The starting design is a 114-residue nanobody against large ribosomal subunit protein uL22 from Actinomycetota. All structures and binding changes here are computed, not measured in the lab.

Target: MAEQDTDERIRVKAVAKYVRISPYKARQIADLIRGKDLEEARYITAFSPTSAARVVGKVLESAVANAENNNGLRADDLVVVNCYVDEGPTLKRWRPRALGRATRIRKRTSHITVIVGEREEAKEKGRRGRGRRSVRKRKG

Starting design: QVQLVETGGGLVQPGGSLRLSCTASGFTGRINAATWYRQAPGKQRELVAVILGGDNKTNYTDSVRGRFTISRDNTKNMVYLQMNSLKPEDTAVYYCNVGSVSSWGQGTQVTVSS

Co-folded model of the target and the binder:
Amino acid sequence: MAEQDTDERIRVKAVAKYVRISPYKARQIADLIRGKDLEEARYITAFSPTSAARVVGKVLESAVANAENNNGLRADDLVVVNCYVDEGPTLKRWRPRALGRATRIRKRTSHITVIVGEREEAKEKGRRGRGRRSVRKRKG
Amino acid sequence: QVQLVETGGGLVQPGGSLRLSCTASGFTGRINAATWYRQAPGKQRELVAVILGGDNKTNYTDSVRGRFTISRDNTKNMVYLQMNSLKPEDTAVYYCNVGSVSSWGQGTQVTVSS
Repeated sequence: MAEQDTDERIRVKAVAKYVRISPYKARQIADLIRGKDLEEARYITAFSPTSAARVVGKVLESAVANAENNNGLRADDLVVVNCYVDEGPTLKRWRPRALGRATRIRKRTSHITVIVGEREEAKEKGRRGRGRRSVRKRKG
Repeated sequence: QVQLVETGGGLVQPGGSLRLSCTASGFTGRINAATWYRQAPGKQRELVAVILGGDNKTNYTDSVRGRFTISRDNTKNMVYLQMNSLKPEDTAVYYCNVGSVSSWGQGTQVTVSS
């Protein structure tokens, strides 16, 4: 009944698979941006001082580009609807050691998903700021 | 439902110190990441500091670097902001945000004035 149903809202995702970042470190960033407006999510990923933040930020920008280019959505109207990290396969490598030995190293990987969609208010529209486009100069 | 509560603000003279605290009432998980924001009158809310769990990696906006220290206590699910050498420009309402919590608390007012 009272229903701006989420079924009608466009949600757009991007996924980066096999990222060589531990799931724990990626989830720290995912948790910070989940539910945030796009502008704030961008700020968080740029501000956070880890390689995981840079990677999550790239996935975020891919989701935004998909939303803009493929679905006609405006970046100003986007929020991070969800962001989550699945554990990917652990990559196993050998590190050469002295005396002909080798040591096994394990590199964890992640699959990072960012989903963006329109804010409910933006879909309702009424871009009430439109009348402010004109520059009303005031001496100051 | 999780509620964020910020405390520790107040009126202080330039050069003074305050320690802000943040609790996440109703939160049952671990705080793996946390942030402090501030909003001065007439300005946008700005990110002041971030702390990322385990390794306690931090970052600060340039205007507070060297003066503010973000920290957390996982045994109490508390996040702190130690503010030293306060300046009038630090006057703002300060807000915390933690992990997956999408709501904002009421914030705590910090006023630095002669």

Numbering is sequential along each chain, not an antibody scheme. The nanobody lies across two target helices. Binder Ala33, Thr35 and Leu52 cover Gln28, Ile29 and Leu32 on one, while binder Leu47 and Val50 meet Phe47 on the other. Hydrogen bonds join binder Tyr37 to target Glu40, binder Asn59 to the target Phe47 backbone, and CDR3 to target Arg34 and Lys36. Each mutant is made from, and compared with, the best design so far, the incumbent.

R30F, L52H, G54V and S100K — predicted call: better. In CDR2, His52 keeps leucine's contacts, reaches the target's Ser48–Thr50 loop and hydrogen-bonds to Ser48. Val54 adds packing on target Tyr24, Lys25 and Gln28, and its backbone bond moves from Tyr24 to Gln28. In CDR3, Lys100 trades serine's bond to target Arg34 for contact with the oppositely charged Asp31. Phe30 makes no lasting contact. The credit cannot be divided, and all four carry forward.

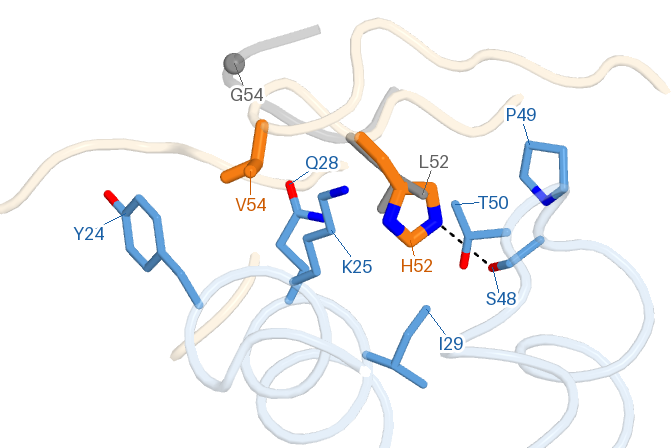
L52H and G54V near target Tyr24, Gln28 and Ser48, with old side chains gray, new ones orange and target residues blue. Each close-up shows one of several predicted models, with close polar atoms joined by dashes; the discussion ignores those that don't recur across predictions.

G53D in the binder: likely a poorer binder than the incumbent. Glycine's backbone bond to target Gln28 gives way to aspartate bonds with Tyr24 and Gln28, but binder Tyr37 loses target Glu40. The local gain may come at the price of shifting the whole nanobody.

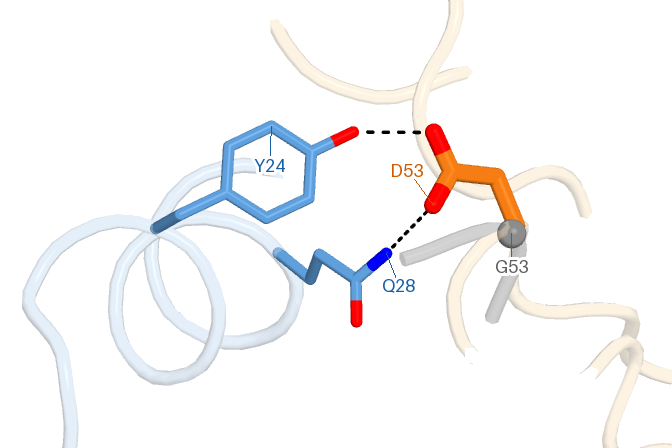
G53D beside target Tyr24 and Gln28.

A33G, H52L, V54A and K100S together weaken predicted binding. Leu52 holds only target Ile29, without the Ser48 bond, and the smaller Gly33, Ala54 and Ser100 merely graze the target. The interface thins in several places at once.

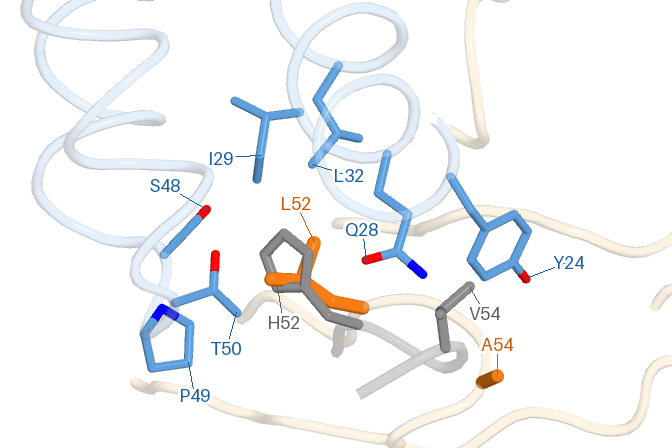
H52L and V54A near target Tyr24, Ile29 and Ser48.

Status of G53T: predicted affinity improved over the incumbent. Threonine keeps the backbone bond to target Gln28, while binder Asn32 gains a hydrogen bond to target Asp31 and binder Asp55 one to Gln28. A small branched residue may steady CDR2 and so position nearby side chains. Thr53 carries forward.

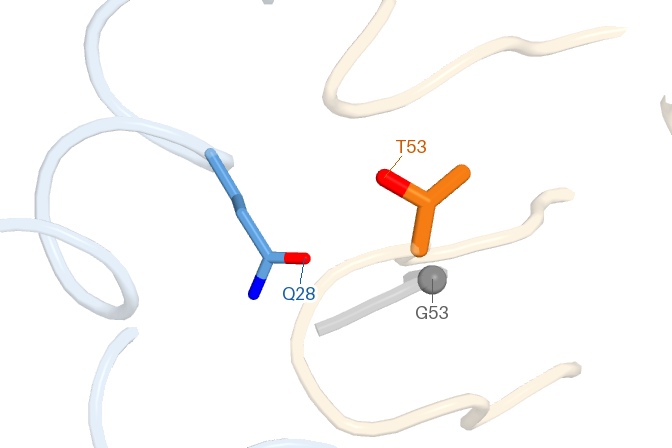
G53T beside target Gln28.

In simulations of the complex, the N32D and G99S mutant is predicted to bind far less favorably than the incumbent. In CDR1, Asp32 loses asparagine's bond to target Asp31, plausibly because two carboxylates repel. Ser99, like glycine, only brushes the target, and binder Tyr37 and His52 lose some packing.

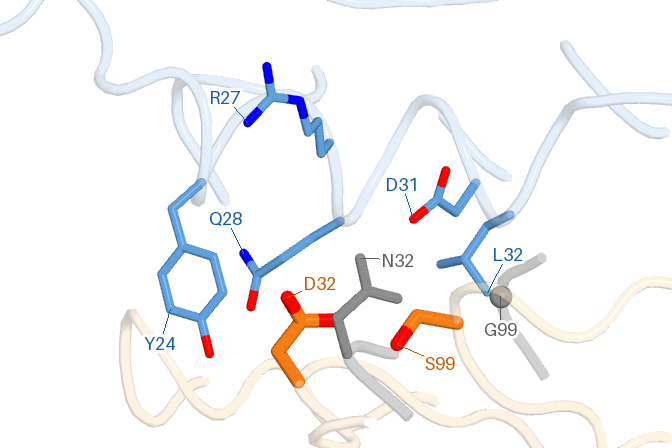
N32D and G99S near target Gln28, Asp31 and Leu32.

N32E and V50W — predicted call: far worse. No reliable pose emerges, so explanations are tentative. Glu32 again brings an acid toward target Asp31, and tryptophan may not fit where valine meets target Phe47.

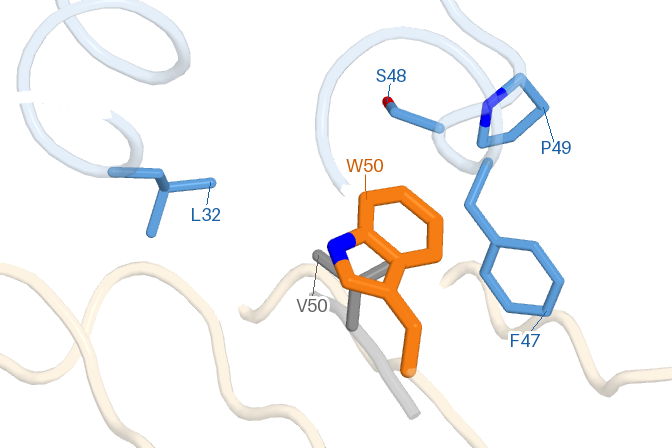
V50W with target Leu32, Phe47 and Ser48.

V50I and T58F in the binder: likely a better binder than the incumbent. One carbon larger than valine, Ile50 keeps target Phe47 and also reaches Leu32 and Ser48, although binder His52 loses some Ser48 packing. Phe58, like threonine, only skims target Pro49. Better hydrophobic filling at position 50 is the likelier cause, though it is not tested alone. Both carry forward.

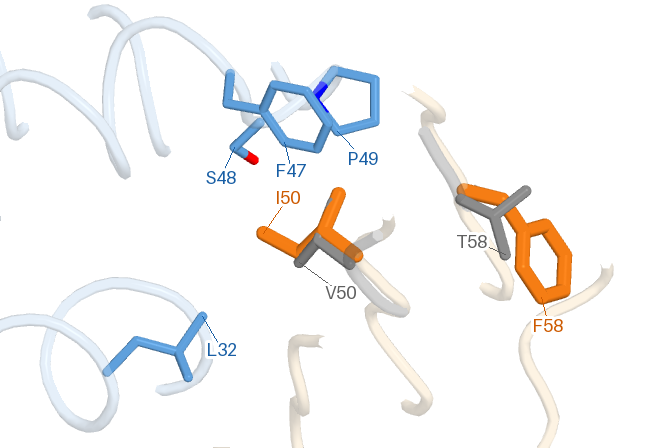
V50I and T58F near target Leu32, Phe47 and Pro49.

A33G, T35I, H52Y and D55Y together greatly weaken predicted binding. Ile35 adds target Ile44, and Tyr52 keeps the Ser48 bond while spreading onto Ile29 and Leu32. However, Gly33 gives up alanine's packing, Tyr55 lacks aspartate's bond to target Gln28, and binder Ile50 loses target Leu32 and Ser48. The larger side chains may displace contacts that already fit.

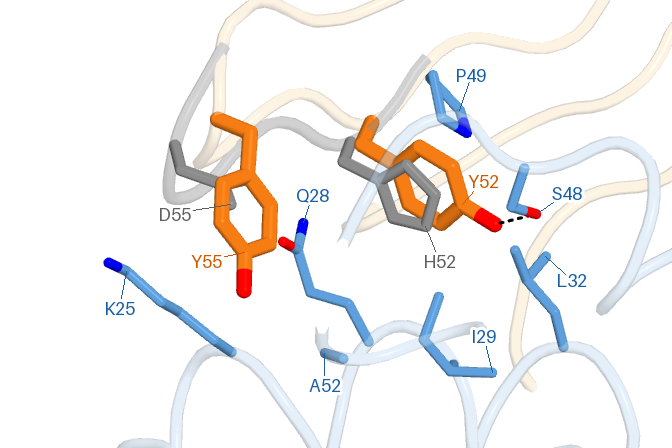
H52Y and D55Y near target Lys25, Gln28 and Ser48.

Status of I50V, H52R, N97S and K100N: predicted affinity sharply diminished versus the incumbent. The placement is too uncertain to read contacts. The replaced residues cover target Leu32 and bond to Ser48, Lys36 and Asp31, so several anchors are at risk together.

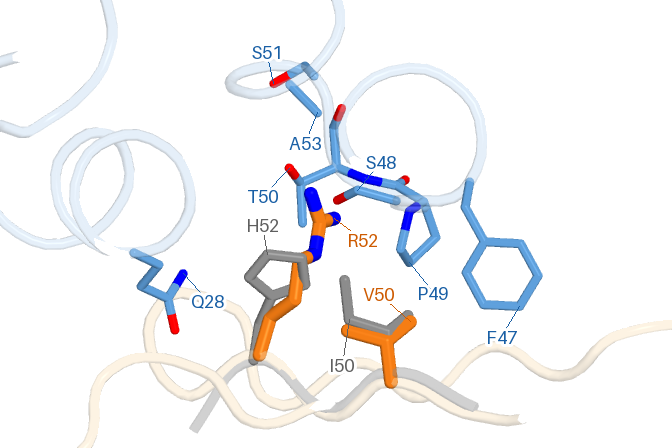
H52R and I50V laid onto the incumbent's pose, near target Gln28, Phe47 and Ser48.

In simulations, the T53Y and V54L mutant is predicted to bind less favorably than the incumbent. Both positions keep their backbone bonds to target Gln28, and Leu54 packs much as valine does. Nearby binder residues gain packing, but binder Asn32 loses its bond to target Asp31, which may outweigh that.

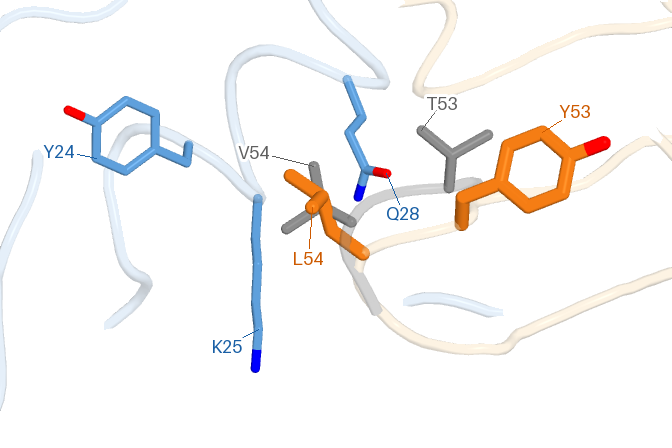
V54L and T53Y beside target Tyr24, Lys25 and Gln28.

N59V — predicted call: far worse. This substitution alone leaves no dependable pose. Asn59 rests on target Pro49 and hydrogen-bonds to the Phe47 backbone. Valine's side chain cannot make that bond, which suggests it is a key anchor.

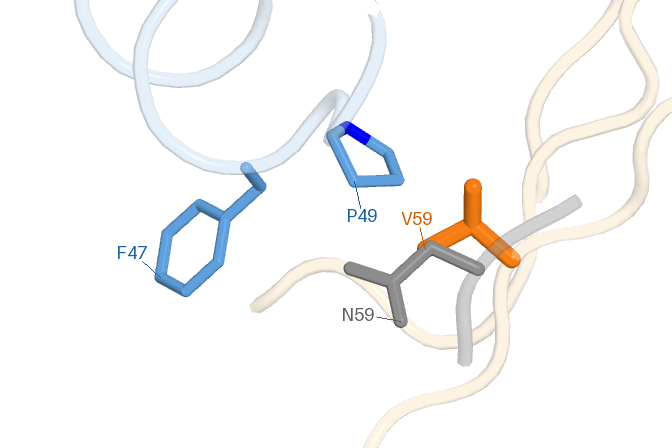
N59V with target Phe47 and Pro49.

A33V, I50R, K57P and F58L in the binder: likely a far poorer binder than the incumbent. The complex has no trustworthy pose. Arg50 would put a charge between target Leu32 and Phe47, Val33 may crowd target Gln28, and Pro57 could distort CDR2 where lysine meets target Thr50.

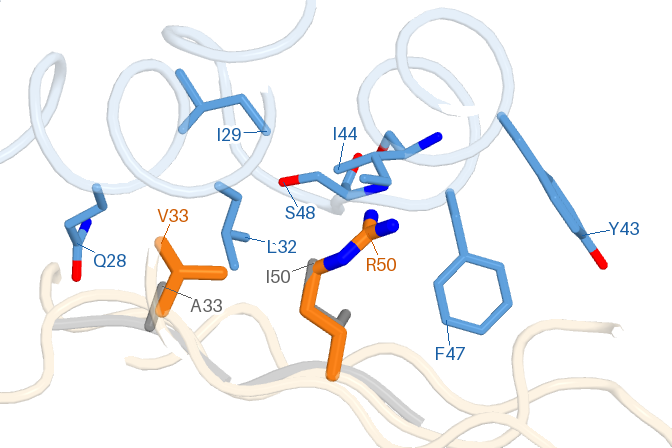
I50R and A33V laid onto the incumbent's pose, near target Gln28, Leu32 and Phe47.

G99Q weakens predicted binding. Glutamine packs against target Asp31 and Leu32, which glycine hardly reaches, but binder Asn32 loses its hold on target Gln28 and Asp31, and binder Thr35 loses Leu32. The new side chain seems to push CDR1 aside.

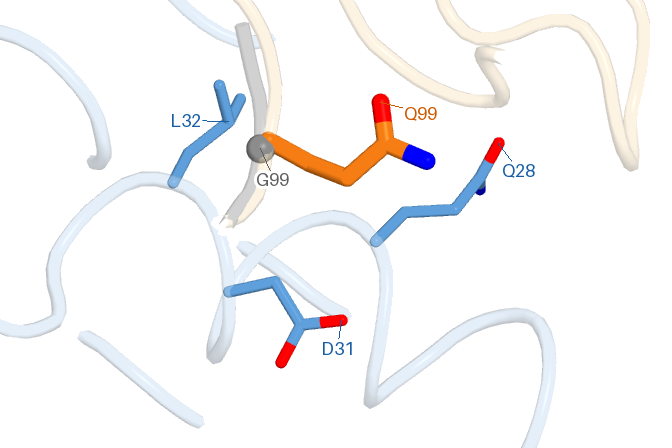
G99Q beside target Gln28, Asp31 and Leu32.

Status of D55N and V98M: predicted affinity diminished versus the incumbent. Asn55 keeps aspartate's contacts, and Met98 stays as peripheral as valine, yet binder Ala33, Ile50 and His52 each lose some packing. Removing the negative charge beside target Lys25 may matter, but the contacts do not settle the cause.

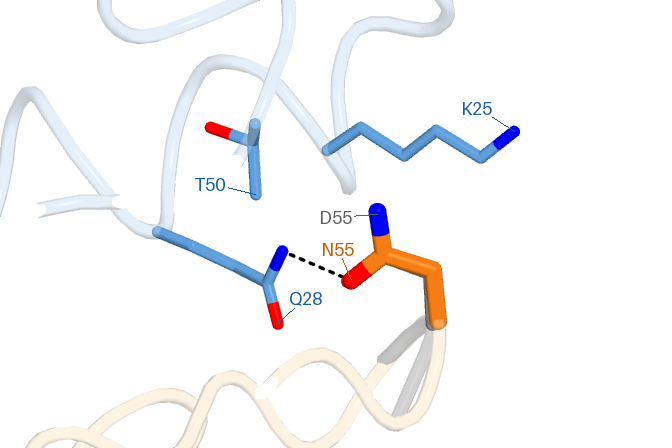
D55N near target Lys25, Gln28 and Thr50.

In simulations, the A34F, H52L, V54Y and K100W mutant is expected to bind far less favorably than the incumbent. Leu52 cannot bond to target Ser48, Tyr54 loses the backbone bond to target Gln28, and Trp100 abandons target Asp31. Phe34 finds no stable partner. The added bulk appears not to replace the polar contacts.

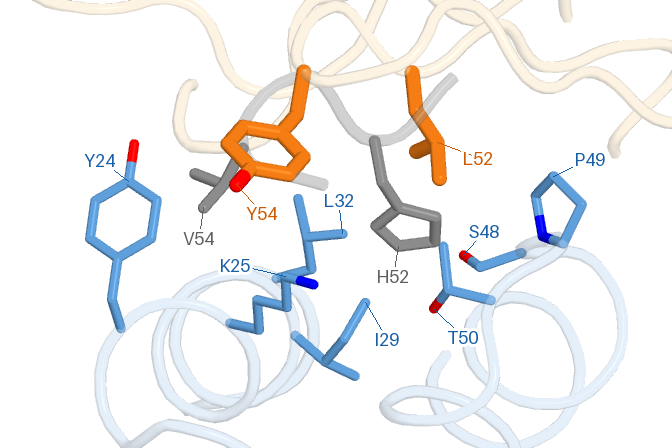
H52L and V54Y near target Tyr24, Lys25 and Ser48.

I50V, H52L, F58A and K100S — predicted call: far worse. Val50 retreats to target Phe47 alone, Leu52 again lacks the Ser48 bond, and Ala58 loses a marginal contact. Ser100 touches target Asp31 and Arg34 but lacks Lys100's backbone bond to Asp31, and binder Asn32 lets go too. Several earlier gains are undone together.

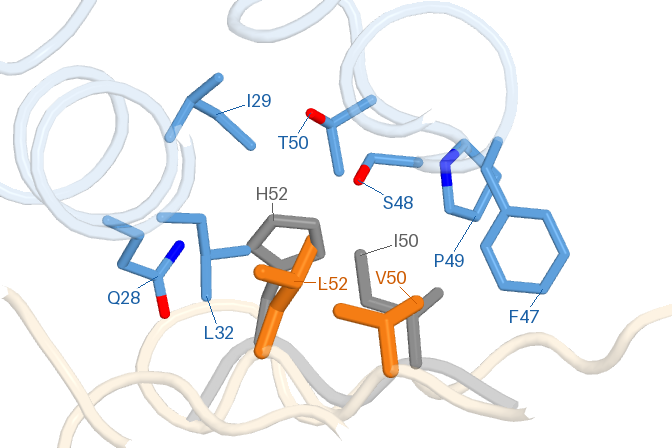
H52L and I50V near target Ile29, Phe47 and Ser48.

I50L, N59I, V98K and G99A in the binder: likely a far poorer binder than the incumbent. No convincing pose is found. Ile59, like valine, cannot supply asparagine's bond to the target Phe47 backbone. That may be enough, leaving the effects of the other three substitutions unknown.

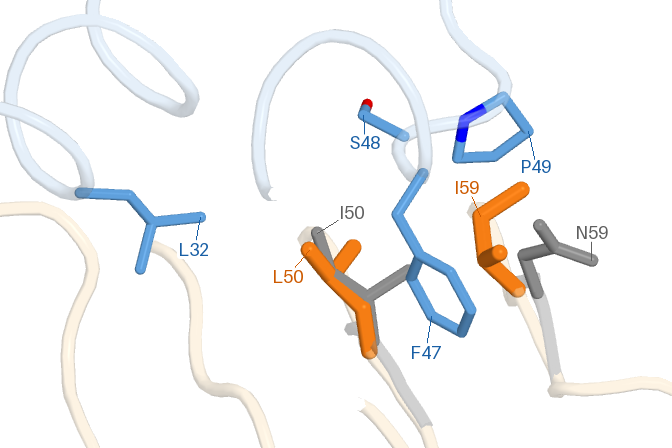
I50L and N59I laid onto the incumbent's pose, near target Leu32, Phe47 and Pro49.

The best design overall carries R30F, V50I, L52H, G53T, G54V, T58F and S100K. It is predicted to bind far better than the start, with a confidently modelled interface.

Final design: QVQLVETGGGLVQPGGSLRLSCTASGFTGFINAATWYRQAPGKQRELVAIIHTVDNKFNYTDSVRGRFTISRDNTKNMVYLQMNSLKPEDTAVYYCNVGKVSSWGQGTQVTVSS

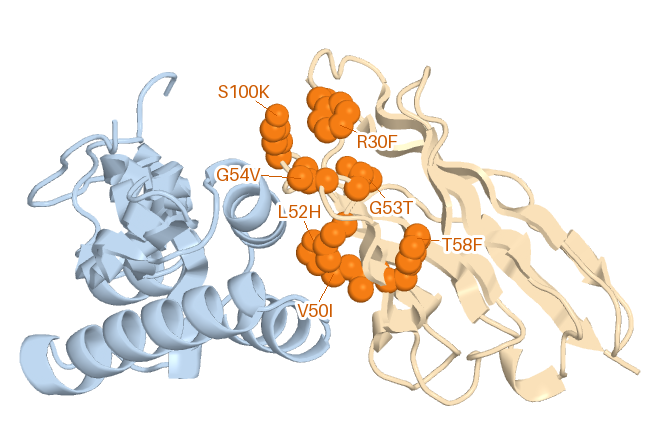
The final complex, with the target pale blue, the binder pale orange and side chains that differ from the start as orange spheres.

Against this target, the predictions favor a snug hydrophobic center ringed by hydrogen bonds. Binder Leu47 and Ile50 supply medium aliphatic side chains for target Tyr43, Ile44, Phe47 and Leu32, with small Ala33 and Thr35 alongside. Binder Asn59 and His52 offer polar groups to the target's Phe47 backbone and Ser48, while binder Tyr37 and Asn97 bond to target Glu40 and Lys36.

Around target Gln28, the favored binder residues are compact, branched Thr53 and Val54, followed by Asp55 near target Lys25. Target Asp31 is best met by neutral Asn32 and positive Lys100, with Gly99 leaving room. Binder Phe30 and Phe58 show little direct role.

The clearest things to avoid, each tested alone, are valine at binder position 59, aspartate at 53 and glutamine at 99. Combined mutants also argue against acids at 32, glycine at 33, tryptophan or arginine at 50, and a return to leucine at 52. New contacts tend not to pay when they cost established ones.